# Mutating a minibinder against a Marinobacter FHA domain-containing protein

The target was an FHA domain-containing protein from Marinobacter.

Target sequence: MTSFTVGRGEQADVRLNHDTISRLHLRVTLVSPGAYLVEDLGSANGTWLLRDERRFPLTAERLGARDLLLLGDYSIELAQLLDAYQQSAQPARPTPDADSNTRDPFSRYIRSEDGRYVRKPK

Starting minibinder: PNFMRAVRETLRLVRRGKTPWMASQIATERAFRGRGSRIERSEFMYRAMQRAKRILRRLGLLN

The predicted pose of the binder on its target:
Amino acid sequence: MTSFTVGRGEQADVRLNHDTISRLHLRVTLVSPGAYLVEDLGSANGTWLLRDERRFPLTAERLGARDLLLLGDYSIELAQLLDAYQQSAQPARPTPDADSNTRDPFSRYIRSEDGRYVRKPK
Amino acid sequence: PNFMRAVRETLRLVRRGKTPWMASQIATERAFRGRGSRIERSEFMYRAMQRAKRILRRLGLLN
């Protein structure tokens, strides 16, 4: 498979359960080894690239597996989307946060008062 | 750039069918006219989007 879709809806190839994610939110396309085209599919709350503790709007951009994305307010590393797509019989196991009340198991970042995104404290 | 003008522009665009994300991106581009750092524009856009969404929620036009 050279591309897959990500979203909250039934038709997305990788489904993520978060209120700010659109039913079809973004598409990931393998363009060369280690390089992926990430395209926003007209999401309501946007796709964002997290770099240098800042968010930047993303319409279409080539990214690497270690790049951090926001789908709306849901953060995830691109590698985790790739893992979820590649192994449906062996999905990437959710890493539990210390707070078991989290509805967003992949969200590891919060927005600080100065607009920077920092890793959640344990 | 004038923040509340951008918020009003964002609201106008949403009422015409744009998503809040696209509307705030257009309004921000208009407010900065190609000036400003990437960081400044990105933070301005996010703030404008969030303010517009809060207004729409108060009016019952967004969940």

All structures and binding outcomes here were predicted from models of the complex, not measured.

Mutant 1. M45->F/Y46->W changed neighbors on the binder's third helix. M45 had rested against target W48 and P57, while Y46 had touched target W48, R55 and R111 and hydrogen-bonded to R55. The double change hurt predicted binding and was dropped. The mutant could not be placed reliably on the target. Larger rings may have crowded target W48, but neither mutation was tested alone.

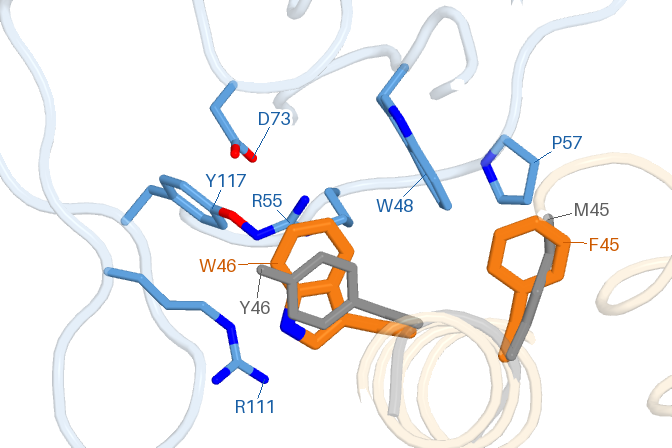
M45->F/Y46->W overlaid on the earlier pose, with old side chains gray, new ones orange, and target residues including W48, R55, P57 and R111 blue. Dashes in these pictures mark polar contacts in a single prediction; only those that persist from model to model count as bonds in the text.

Mutant 2. Q25->R replaced a glutamine on the binder's second helix that had only grazed target P57 and T59. In the modeled complex, the mutant bound about as favorably as the best design so far, and it was not kept. R25 hydrogen-bonded to target T59 and binder E43 gained a salt bridge to target R55, while binder W21 lost contact with target D40. These shifts may have offset one another.

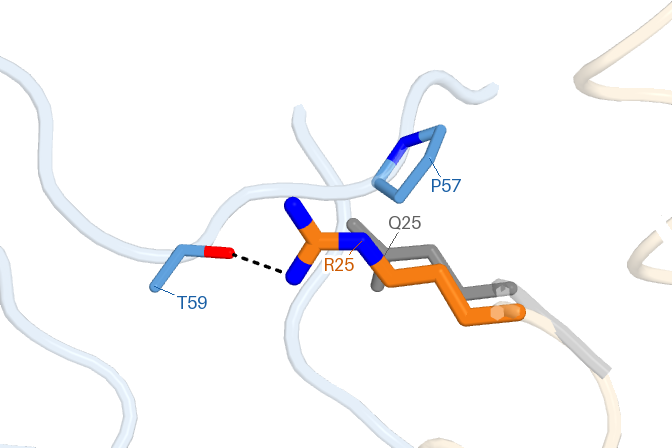
Q25->R with target P57 and T59.

Mutant 3. S42->L/E43->W altered the binder's third helix, where S42 had sat against target F56 and E43 had formed salt bridges with target R54 and R111. The mutant was predicted to perform worse than the best design so far and was discarded. Its binding position was uncertain. Added bulk near target F56 or loss of the negative charge facing the arginines could have been responsible.

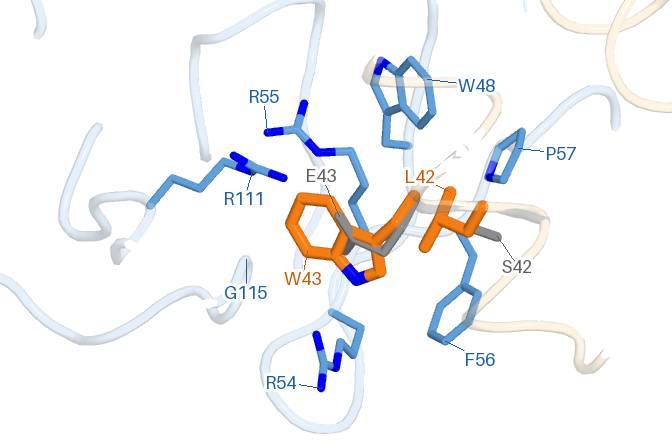
S42->L/E43->W overlaid on the earlier pose, near target R54, F56 and R111.

Mutant 4. W21->F/A48->V changed the binder's second and third helices. W21 had contacted target D40, N45, G46, W48, L58 and T59, whereas binder A48 had no lasting contact with the target. With both mutations, predicted binding went up sharply, and this became the best design so far. F21 nestled against target D40, G46, W48 and P57 and made a backbone-to-backbone hydrogen bond with target A44. Binder T19 gained packing against target S43 and a hydrogen bond to its backbone. The smaller ring may have let the binder settle against this target loop. V48 still made no steady target contact, but it could have helped within the binder, so the credit belonged to the pair.

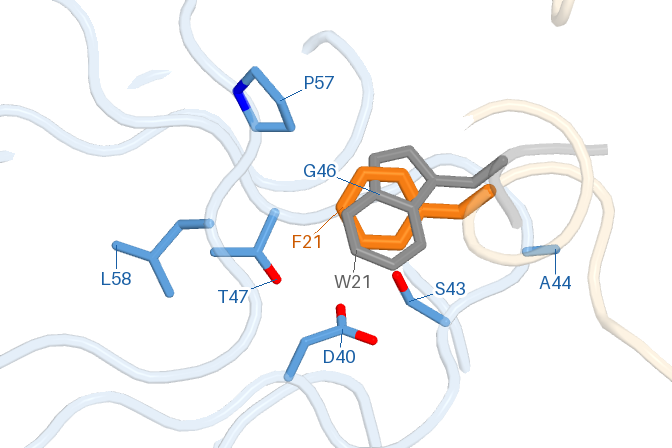
W21->F with target D40, S43, A44, G46 and P57.

Mutant 5. F21->T/I39->E replaced the binder's new ring beside target G46 and W48, along with a third-helix isoleucine that had leaned on target R54 and F56. The change badly hurt predicted binding and was dropped. No dependable arrangement of the complex emerged. Both mutations traded nonpolar surface for polar groups, so either could have undermined the packing.

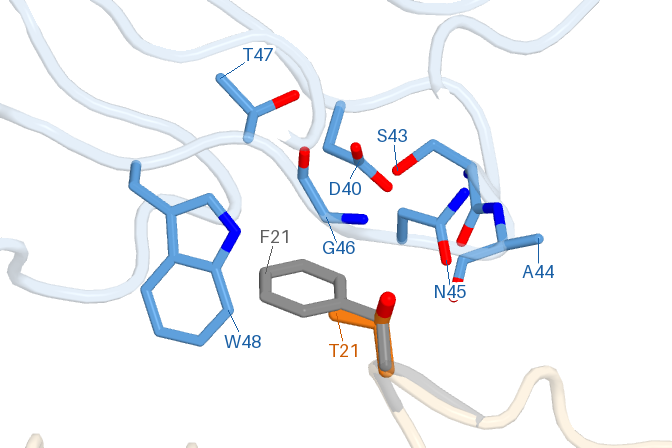
F21->T overlaid on the earlier pose, near target D40, A44, G46 and W48.

Mutant 6. Q25->R was tried again, now in the W21->F/A48->V design, where binder Q25 already hydrogen-bonded to target T59. The mutant was predicted to bind about as well as the best design so far, which stayed in place. R25 also bonded to T59, suggesting that the longer, charged side chain added little to what glutamine supplied.

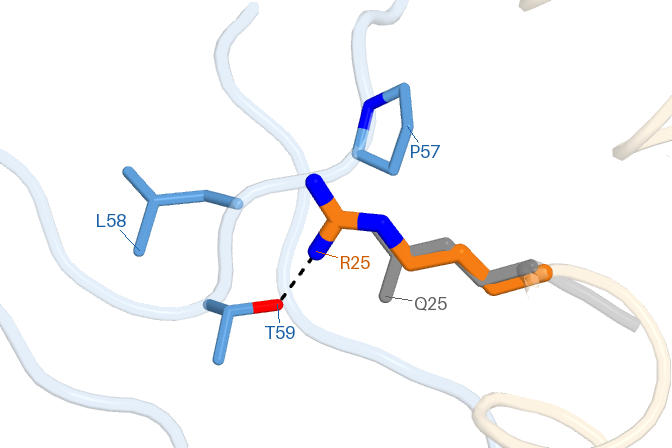
Q25->R with target P57, L58 and T59.

Mutant 7. I39->F put an aromatic ring where the binder's isoleucine had met target R54 and F56. Against the target, the mutant was expected to perform worse than the best design so far, so isoleucine stayed. F39 touched the same residues, and binder E43 lost its salt bridge to target R54. The flat ring may have fitted less well than a compact, branched chain, though the contacts alone did not establish the cause.

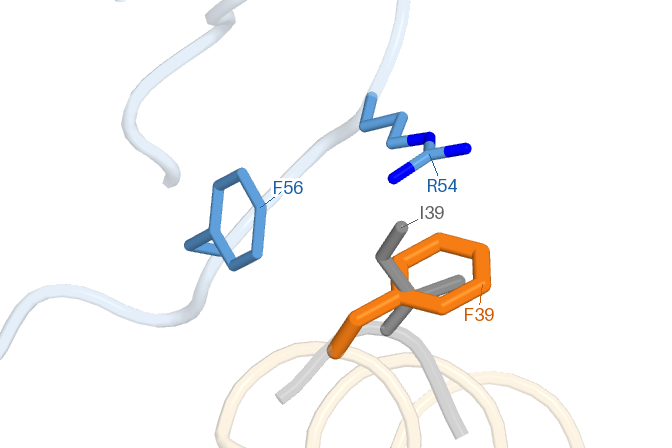
I39->F with target R54 and F56.

Mutant 8. F21->Y added a hydroxyl to the binder ring that had lain against target D40, G46, W48 and P57. With this mutation, computed binding went down steeply, and phenylalanine was retained. Y21 kept the backbone bond to target A44, exchanged contact with target D40 for N45, and hydrogen-bonded to the backbones of target T47 and L58. A hydroxyl must shed water to enter an interface, and the new bonds may not have repaid that cost or the cost of making room for it.

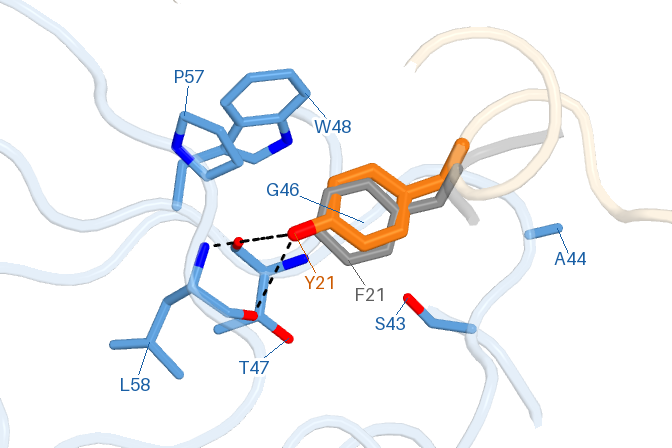
F21->Y with target A44, G46, T47, W48, P57 and L58.

Mutant 9. S42->N/M49->Y enlarged two residues on the binder's third helix. S42 had touched target F56, and M49 had lain across target N45 and W48. The change was predicted to hurt binding severely and was not carried forward. The model gave no trustworthy placement from which to read new contacts. Crowding at either site was plausible, but the two effects could not be separated.

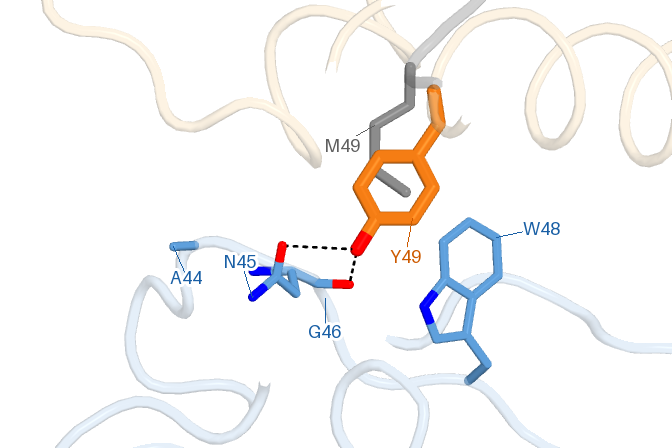
M49->Y with target A44, N45, G46 and W48.

Mutant 10. F21->M/Q25->N replaced the binder ring next to target G46, W48 and P57 and shortened the side chain that had hydrogen-bonded to target T59. In the modeled complex, the mutant bound far less favorably than the best design so far, and it was set aside. Its position on the target was unresolved. Flexible methionine may have been a poor substitute for a rigid ring, and asparagine may have fallen short of T59.

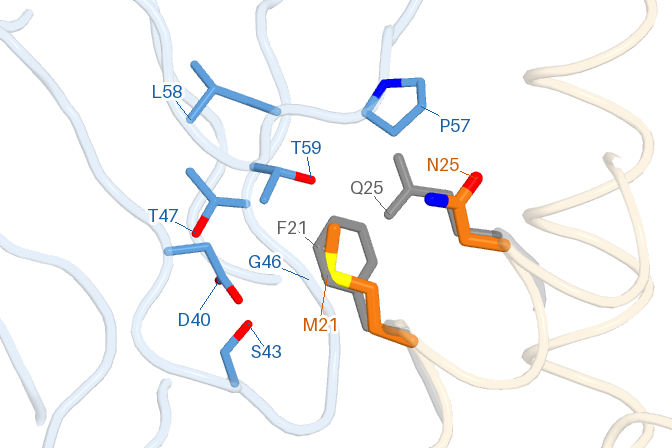
F21->M/Q25->N with target D40, G46, P57 and T59.

Mutant 11. L11->I changed a residue on the binder's first helix that had made no persistent contact with the target. The mutant was predicted to perform better than the best design so far and took its place, with W21->F/A48->V retained. I11 also stayed off the interface, and binder E43 lost its salt bridge to target R54, so that bridge appeared dispensable. The contacts did not explain the gain; altered packing within the binder was one possibility.

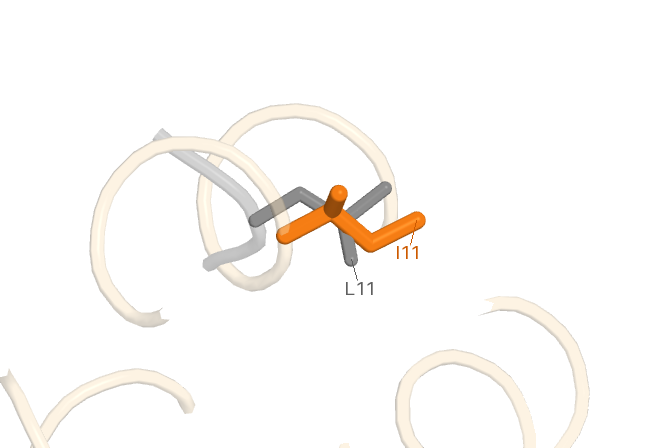
L11->I, with no target residue near enough to be drawn.

Mutant 12. R38->G/K53->E removed two positive charges from the binder's third helix. R38 had rested on target F56, and K53 had hydrogen-bonded to target N45. With these mutations, predicted binding fell a long way, and both were dropped. The binder had no well-defined position on the target. Glycine offers no side chain for packing and tends to loosen helices, while glutamate reverses lysine's charge, so either could have contributed.

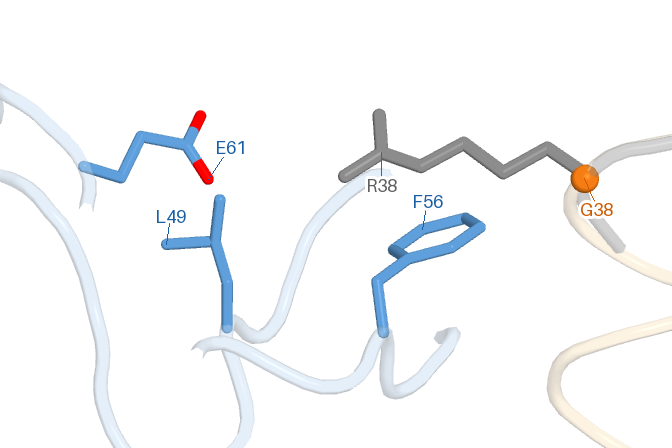
R38->G overlaid on the earlier pose, near target L49, F56 and E61.

Mutant 13. M45->D put a short, acidic side chain where the binder's methionine had covered target W48 and P57. The change greatly hurt predicted binding, so methionine stayed. The modeled complex was too uncertain to reveal new contacts. Aspartate probably gave up hydrophobic packing and brought a charge against largely nonpolar rings, which could not replace the water around it.

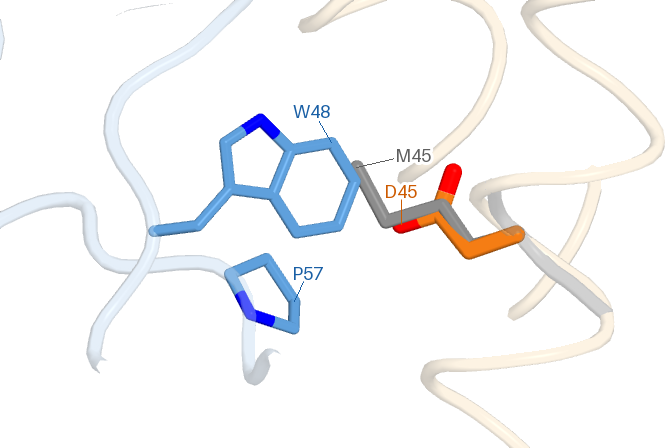
M45->D overlaid on the earlier pose, near target W48 and P57.

Mutant 14. P20->L replaced the proline at the start of the binder's second helix, which had sat against target A44. The mutant was predicted to bind less favorably than the best design so far and was not kept. L20 only brushed A44, and binder F21 lost its backbone hydrogen bond to that residue. Proline restricts the backbone and may have held its neighbor in position to make this bond.

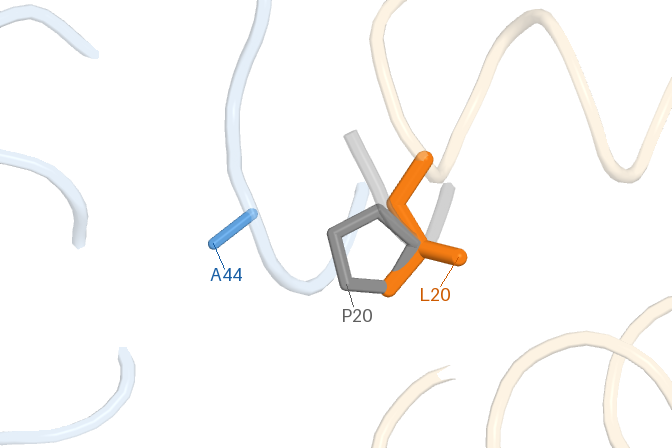
P20->L with target A44.

Mutant 15. F21->H put a smaller, polar ring where the binder's phenylalanine had met target D40, G46, W48 and P57. The mutant was computed to perform far worse than the best design so far and was discarded. H21 kept the backbone bond to target A44 and touched target N45 and G46, but no longer D40, W48 or P57. Binder Q50 gained a hydrogen bond to target D73, while binder E43 lost its salt bridge to target R55. As with tyrosine, added polarity seemed to suit this site poorly.

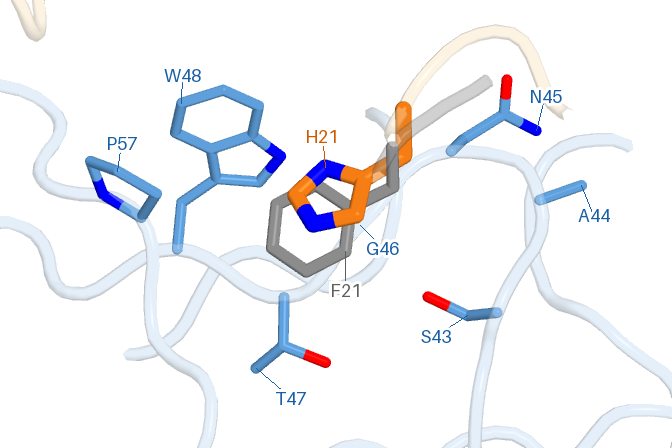
F21->H with target A44, N45, G46, W48 and P57.

Mutant 16. F21->I/S42->P exchanged the binder ring beside target G46 and W48 for a branched chain, and the serine against target F56 for proline. With both in place, predicted binding dropped heavily, and neither was kept. No reliable binding geometry was found. Isoleucine may have lacked the ring's reach and flat face, and proline may have distorted the third helix, since it cannot donate a backbone hydrogen bond.

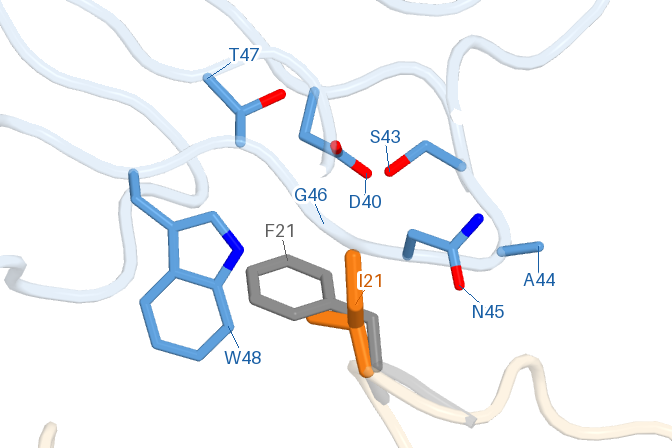
F21->I overlaid on the earlier pose, near target D40, A44, G46 and W48.

Mutant 17. S42->R placed a long, positive side chain where the binder's serine had touched target F56. The change was predicted to hurt binding greatly, and serine was retained. The model did not settle on a placement. Arginine may have been too large, or repelled by target R54 and R55. A need for a small, helix-compatible residue would also fit the leucine, asparagine and proline mutants, although each carried a second mutation.

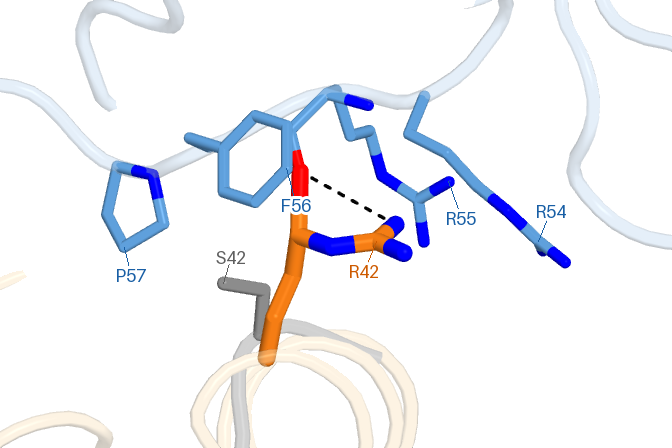
S42->R with target R54, R55, F56 and P57.

The best design overall was mutant 11, which carried L11->I/W21->F/A48->V. It was predicted to bind far better than the starting design, and its interface was modeled with confidence.

Final sequence: PNFMRAVRETIRLVRRGKTPFMASQIATERAFRGRGSRIERSEFMYRVMQRAKRILRRLGLLN

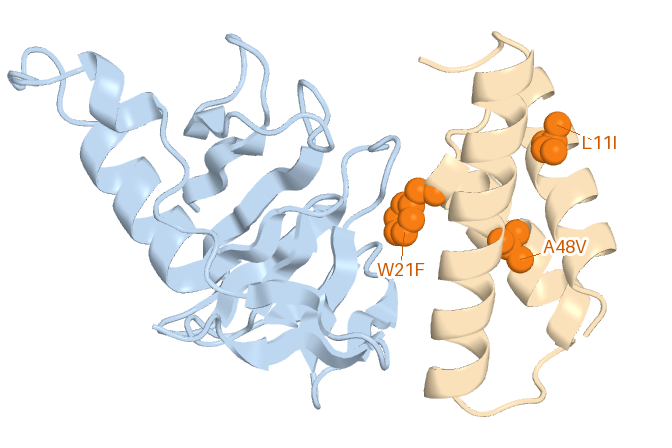
The whole final complex, with the target pale blue, the binder pale orange, and side chains that differ from the start as orange spheres.

The predictions favored a nonpolar ring of phenylalanine's size at binder position 21, lying against target D40, G46, W48 and P57, with a backbone hydrogen bond to target A44. Beside it, binder P20 rested on A44 and fared better than leucine, while binder T19 hydrogen-bonded to the backbone of target S43. Away from the interface, isoleucine was preferred to leucine at binder position 11. Valine at binder position 48 arrived with F21, so its own contribution remained unknown.

Along the third helix, the favored design covered target W48 with binder M45, Y46 and M49, all offering broad nonpolar surfaces. It surrounded target F56 with the binder's long R38, branched I39 and small S42. Binder E43 paired with target R55, and binder K53 hydrogen-bonded to target N45. The evidence on this helix was clearest at positions 39, 42 and 45, which were each mutated alone. For a new binder, the predictions argued against polar rings at 21, leucine at 20, phenylalanine at 39, a long positive side chain at 42 and a negative charge at 45. They also suggested that extra hydrogen bonds were no substitute for a well-fitted nonpolar surface.